Designing a minibinder against ribosomal protein L7Ae

Target, 50S ribosomal protein L7Ae from Candidatus Lokiarchaeota: MSYVDYDVPDALKNKVLDFVKNTVKKNGRIKKGMNECTKSIERSKAKLVVIASDISPAEIVMHLPPIAQEKKIPYVFVNTKAELGKAAEIHTPCSALAILEFDKSIEADFKEILKQTSNLRK

Starting binder, 67 residues: SREELREQLVEAYFEVRMAYYGGRDVEEAVRRIVEVLDEMEALGYPEPSEEEIEEIGEEALEIFESQ

The site was a largely helical surface of the target. Binder helix 1 lay against target Glu59, Ile60, Met62 and Pro66. Helix 2 ran from target Glu70, Ile67 and His63 across to Arg43, Glu42, Lys39 and Asn35, while the following loop and helix 3 reached Met34, Pro57 and Ser95. All structures and outcomes here were computed, with each mutation's effect inferred from a predicted complex rather than measured. Mutations were made only in the binder, each time on the best design so far, called the template.

1. With Leu37Lys, the binder was predicted to hold the target far less firmly. The helix 2 leucine had packed against target Asn35 and Lys39. The mutant could not be placed reliably on the target, so its contacts were unknown, but a positive charge beside Lys39 was a plausible liability. The starting design remained the template.

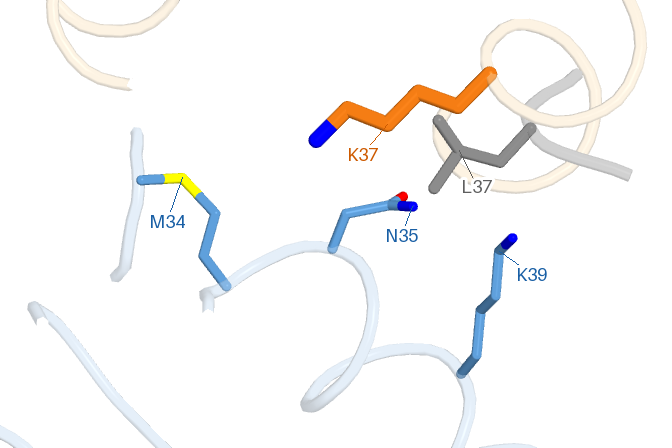
Leu37Lys is shown with the old side chain in gray, the new one in orange, and target Met34, Asn35 and Lys39 in blue. Each close-up shows one of several predicted models, with close polar atoms joined by dashes; the description keeps to bonds found in a majority of the models.

2. Arg17Lys and Glu50Asp together neither helped nor hurt predicted binding. In helix 1, lysine preserved arginine's salt bridge to target Glu59 and also packed against it. In helix 3, the shorter aspartate kept the hydrogen bond to the target's Met34 backbone, lost the one to Ser95 and picked up Gly33. Both mutations conserved charge, which may explain the tolerance. Neither was retained.

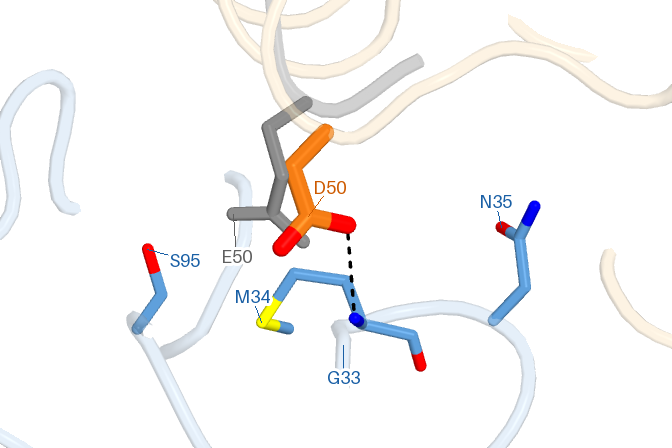
Glu50Asp is shown with target Gly33, Met34, Asn35 and Ser95.

3. When Tyr20Phe and Glu47Asp were introduced, the computed verdict was impaired binding. Phenylalanine in helix 1 covered target Met62 and Pro66 as tyrosine had. The shortened acid in the loop traded a salt bridge with target Lys39 for a hydrogen bond to Asn35, while staying near the negative Glu36. That trade was the likelier cause, although the two mutations were not separated. The template stood.

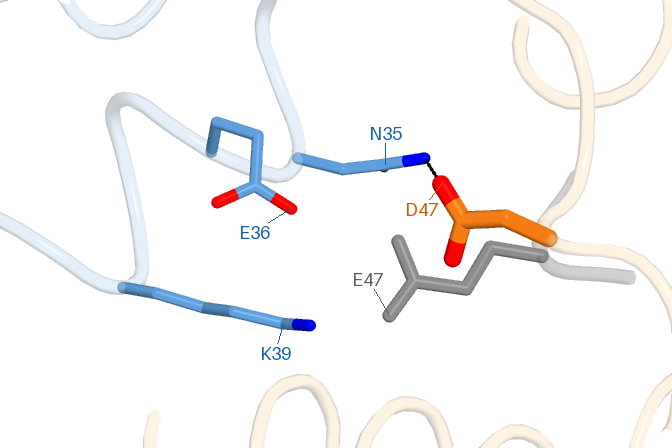
Glu47Asp is shown with target Asn35, Glu36 and Lys39.

4. The Glu50Tyr mutant was expected to bind about as tightly as the template. Glutamate's hydrogen bonds to target Met34 and Ser95 gave way to aromatic packing against both residues and Ile60. Added surface contact apparently balanced the lost polar bonds, and Glu50 stayed.

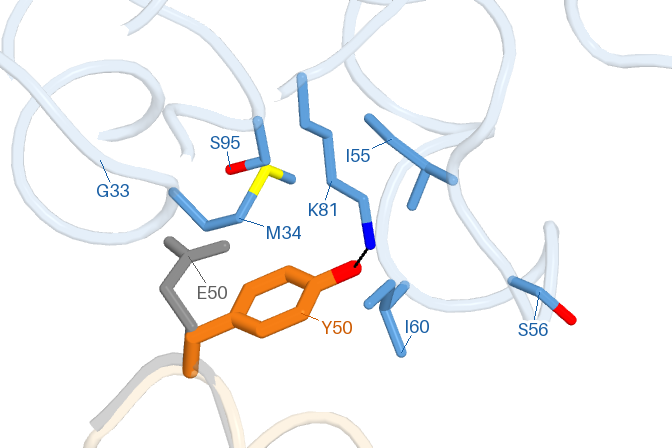
Glu50Tyr is shown amid target residues including Met34, Ile60 and Ser95.

5. Asp25Ser was an affinity-enhancing mutation in the prediction. The aspartate, in the loop before helix 2, had sat near the like charge of target Glu70, whereas serine formed a hydrogen bond to it. Binder Val26 gained a backbone hydrogen bond to Glu70 too, and both Val26 and Glu27 now packed on target Ile67. Relieving repulsion probably let this end of the helix settle against the target. This mutant became the template.

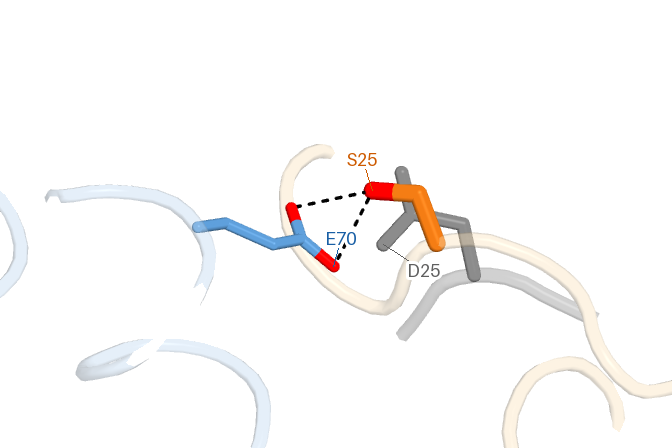
Asp25Ser is shown with target Glu70.

6. The complex with the Leu61Arg mutant was modelled as tighter than the template's. The helix 3 leucine had only grazed target Glu59. Arginine, long and positively charged, lay along that glutamate and formed a salt bridge, a likely source of the gain. Binder Glu50 also came against target Ile60. Arg61 was carried forward alongside Ser25.

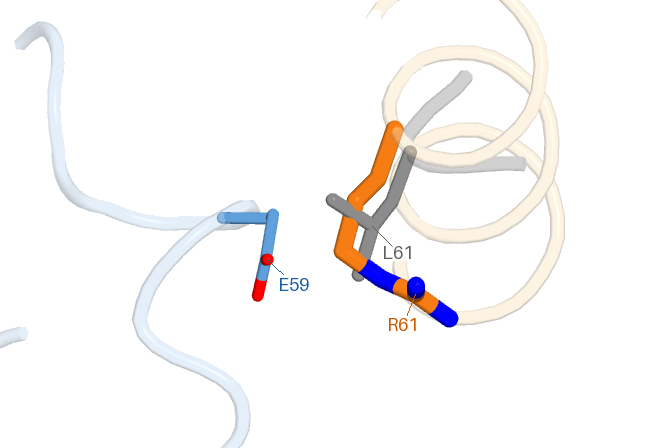
Leu61Arg is shown with target Glu59.

7. With Leu37Ile, the binder held the target less firmly in the model. Isoleucine touched the same target residues as leucine, Asn35 and Lys39, so the contacts did not explain the loss. Its branch next to the backbone may have fitted less well or suited the helix less. Leucine was kept.

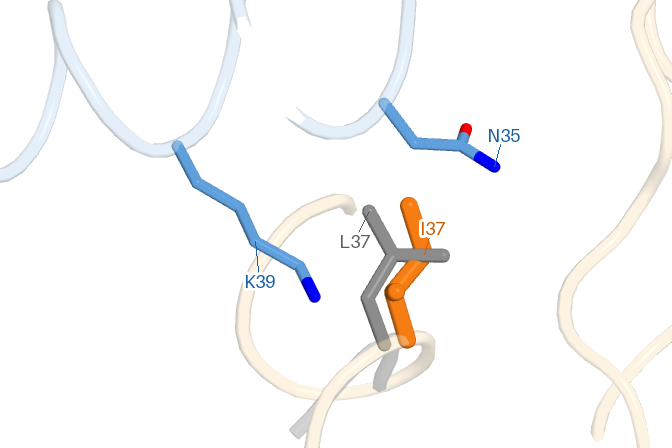
Leu37Ile is shown with target Asn35 and Lys39.

8. Glu27Tyr combined with Leu37Ala hurt predicted binding severely. Near the start of helix 2, glutamate had packed on target Ile67 and formed a salt bridge with Lys71; tyrosine instead made hydrogen bonds to Glu42 and Lys71. Alanine lost leucine's contact with target Asn35 and scarcely reached Lys39. The bond from binder Ser25 to target Glu70 also disappeared. Either mutation could have contributed, and both were dropped.

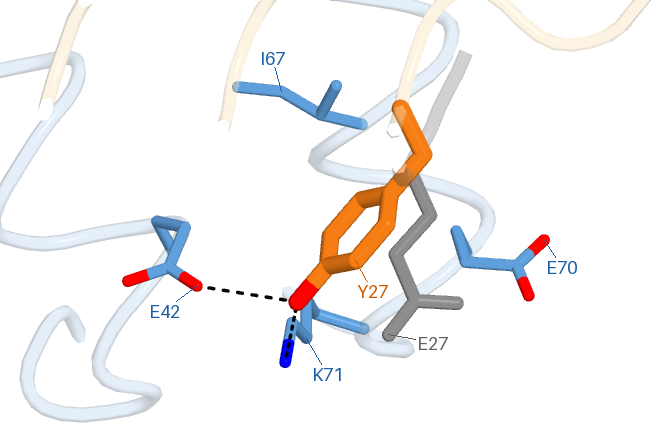
Glu27Tyr is shown with target Glu42, Ile67, Glu70 and Lys71.

9. For Ile33Thr, the computed verdict was a large impairment. This helix 2 isoleucine had merely brushed target Thr38, and threonine made no consistent contact. Yet binder Val26 lost its hold on target Ile67 and Glu70, and binder Tyr20 left target Met1. So small a direct contact hardly accounted for the result; perhaps the larger, nonpolar isoleucine supported the binder's own helix packing. It stayed in the template.

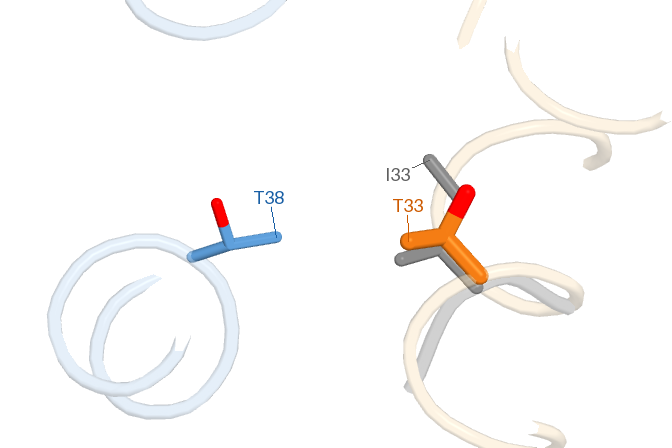
Ile33Thr is shown with target Thr38.

10. The mutant carrying Glu27Asp and Glu50Lys was predicted to bind much less tightly than the template. Aspartate lost the contacts with target Ile67 and Lys71 but remained near the repelling Glu70, which also lost its bond to binder Ser25. Lysine exchanged contacts with target Ile60 and Ser95 for a hydrogen bond to the Pro93 backbone. Position 50 had tolerated other residues, casting suspicion on Asp27, but the charge reversal was never tested alone. Neither was kept.

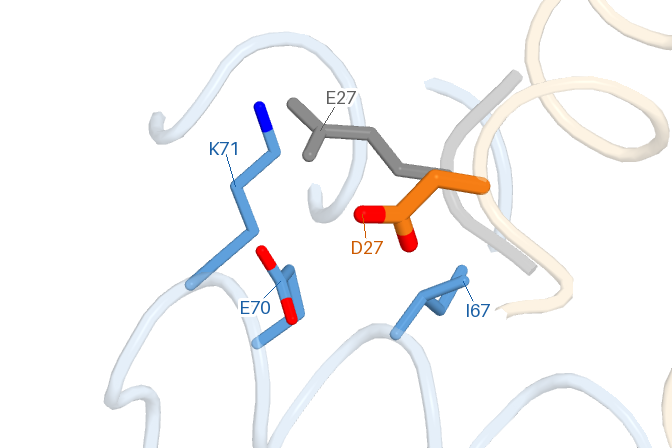
Glu27Asp is shown with target Ile67, Glu70 and Lys71.

11. Val34Tyr sharply reduced predicted affinity. In the middle of helix 2, valine had nestled against target Thr38, Lys39 and Glu42. No trustworthy binding arrangement emerged for the mutant, possibly because the ring was too bulky for that space. The template was unchanged.

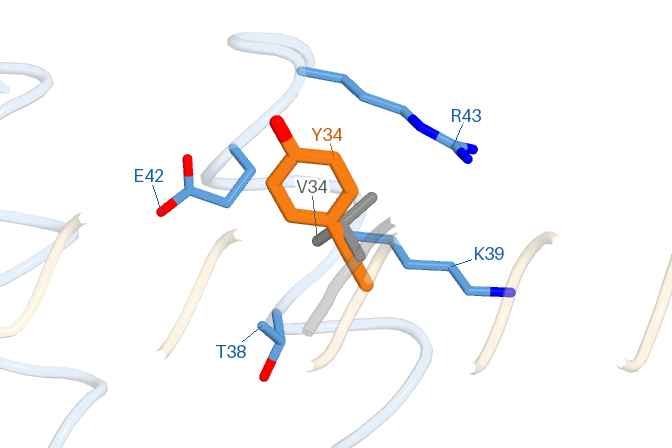
Val34Tyr is shown with target Thr38, Lys39, Glu42 and Arg43.

12. With both Arg17Lys and Glu58Leu, the modelled complex was tighter than the template's. Lysine maintained the salt bridge to target Glu59 and the packing on Met62, adding packing on Glu59. In helix 3, Glu58 had lacked a stable partner, whereas leucine rested on the nonpolar ring of target Pro57. Binder Tyr13 gained contact with target Ile60 as binder Glu50 lost it. The new hydrophobic contact was a plausible explanation, but neither mutation was tested alone. Both entered the template.

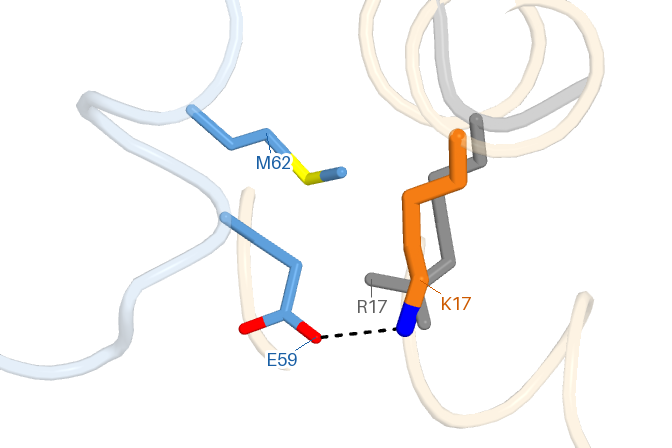
Arg17Lys is shown with target Glu59 and Met62.

13. With Val26Pro, the predicted hold on the target was about as firm as before. Proline kept valine's contact with target Pro66 and exchanged Ile67 for His63. Having no backbone NH, it could not donate a hydrogen bond to target Glu70, and a few other packing contacts lapsed. Proline often suits the first turn of a helix, which may have offset these losses. Valine remained.

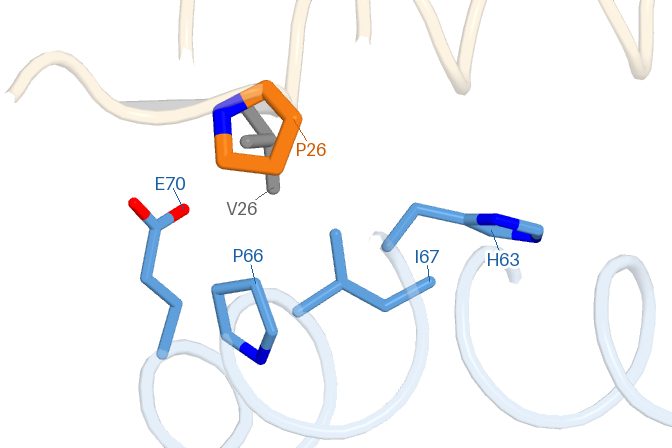
Val26Pro is shown with target His63, Pro66, Ile67 and Glu70.

14. Leu37Lys paired with Glu47Asn hurt computed binding. Lys37 packed on and hydrogen-bonded to target Asn35 but lost leucine's contact with Lys39. Neutral Asn47 escaped the repulsion from target Glu36 at the cost of the Lys39 salt bridge. Binder Asp38 and Glu41 paired with Lys39 instead, apparently without making up the loss. The result echoed earlier mutants at both positions, and the template stood.

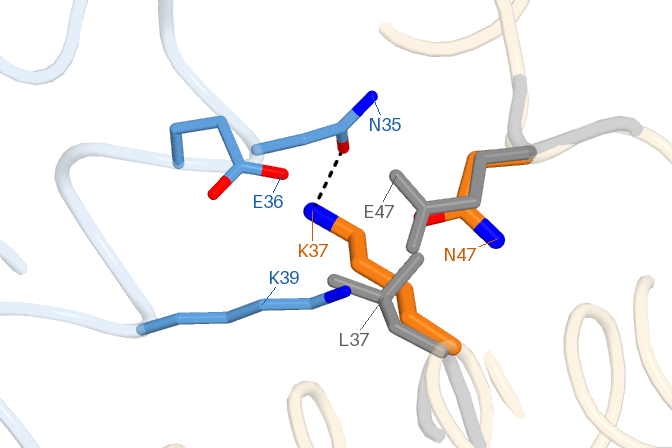
Leu37Lys and Glu47Asn are shown with target Asn35, Glu36 and Lys39.

15. When Arg61Tyr was introduced, binding was expected to suffer. Tyrosine still packed on target Glu59 but could not form the salt bridge, and binder Leu58 lost contact with target Pro57. Since arginine had now outperformed both leucine and tyrosine, charge probably mattered more here than bulk. Arg61 was retained.

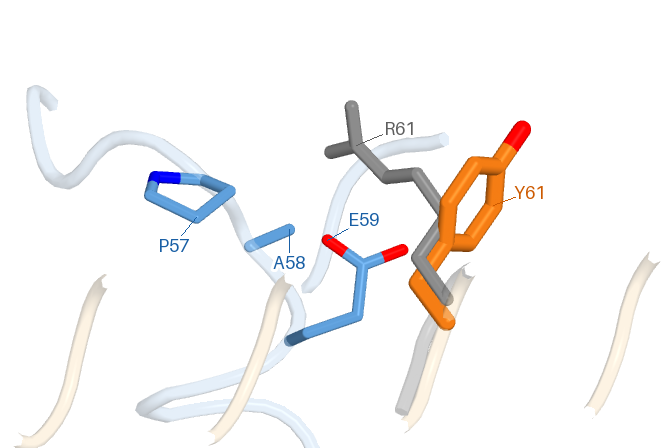
Arg61Tyr is shown with target Pro57, Ala58 and Glu59.

16. The Val26Ile and Val34Gln double mutant was predicted to bind less tightly than the template. Ile26 added packing on target His63, but Glu70 lost its hydrogen bonds from binder positions 25 and 26. Gln34 kept target Thr38 and Lys39 but lost Glu42. A new salt bridge from binder Glu54 to target Lys81 did not rescue the mutant. Enlarging either valine may have disturbed the seating of helix 2, and both mutations were discarded.

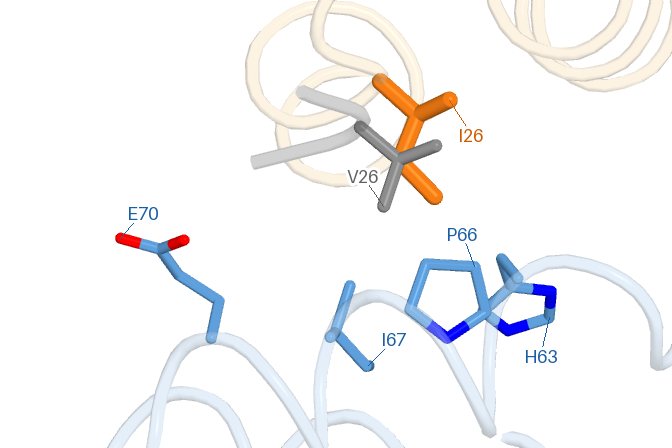
Val26Ile is shown with target His63, Pro66, Ile67 and Glu70.

The best design overall was mutant 12, carrying Arg17Lys, Asp25Ser, Glu58Leu and Leu61Arg. It was predicted to bind far better than the starting design, with a confidently modelled interface.

Final binder: SREELREQLVEAYFEVKMAYYGGRSVEEAVRRIVEVLDEMEALGYPEPSEEEIEEIGLEAREIFESQ

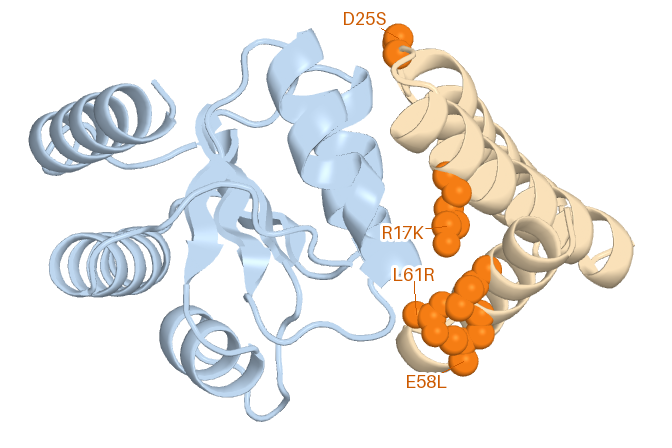
The final complex is shown with the target in pale blue, the binder in pale orange and the side chains that differ from the start as orange spheres.

The predictions favored a binder with a closely fitted helix 2: compact Val34 against target Thr38, Lys39 and Glu42, Leu37 against Asn35 and Lys39, and Ile33 beside them. Nonpolar packing continued through binder Tyr20, Val26 and Val30 over target Met62, His63, Pro66 and Ile67, with Tyr13 and Ile53 on Ile60 and Leu58 on Pro57, although most of these positions were not tested singly. Target Glu59 was best met by positive side chains at binder positions 17 and especially 61, and target Glu70 by a small, neutral hydrogen-bond donor at 25. Glutamates at binder positions 27 and 47, long enough to reach target Lys71 and Lys39, also appeared preferable, on evidence from double mutants only. Position 50 accepted tyrosine and position 26 accepted proline, without predicted gain. The changes to avoid were an acid at 25, larger residues at 34, threonine at 33, an uncharged residue at 61, and replacement of Leu37, even by isoleucine.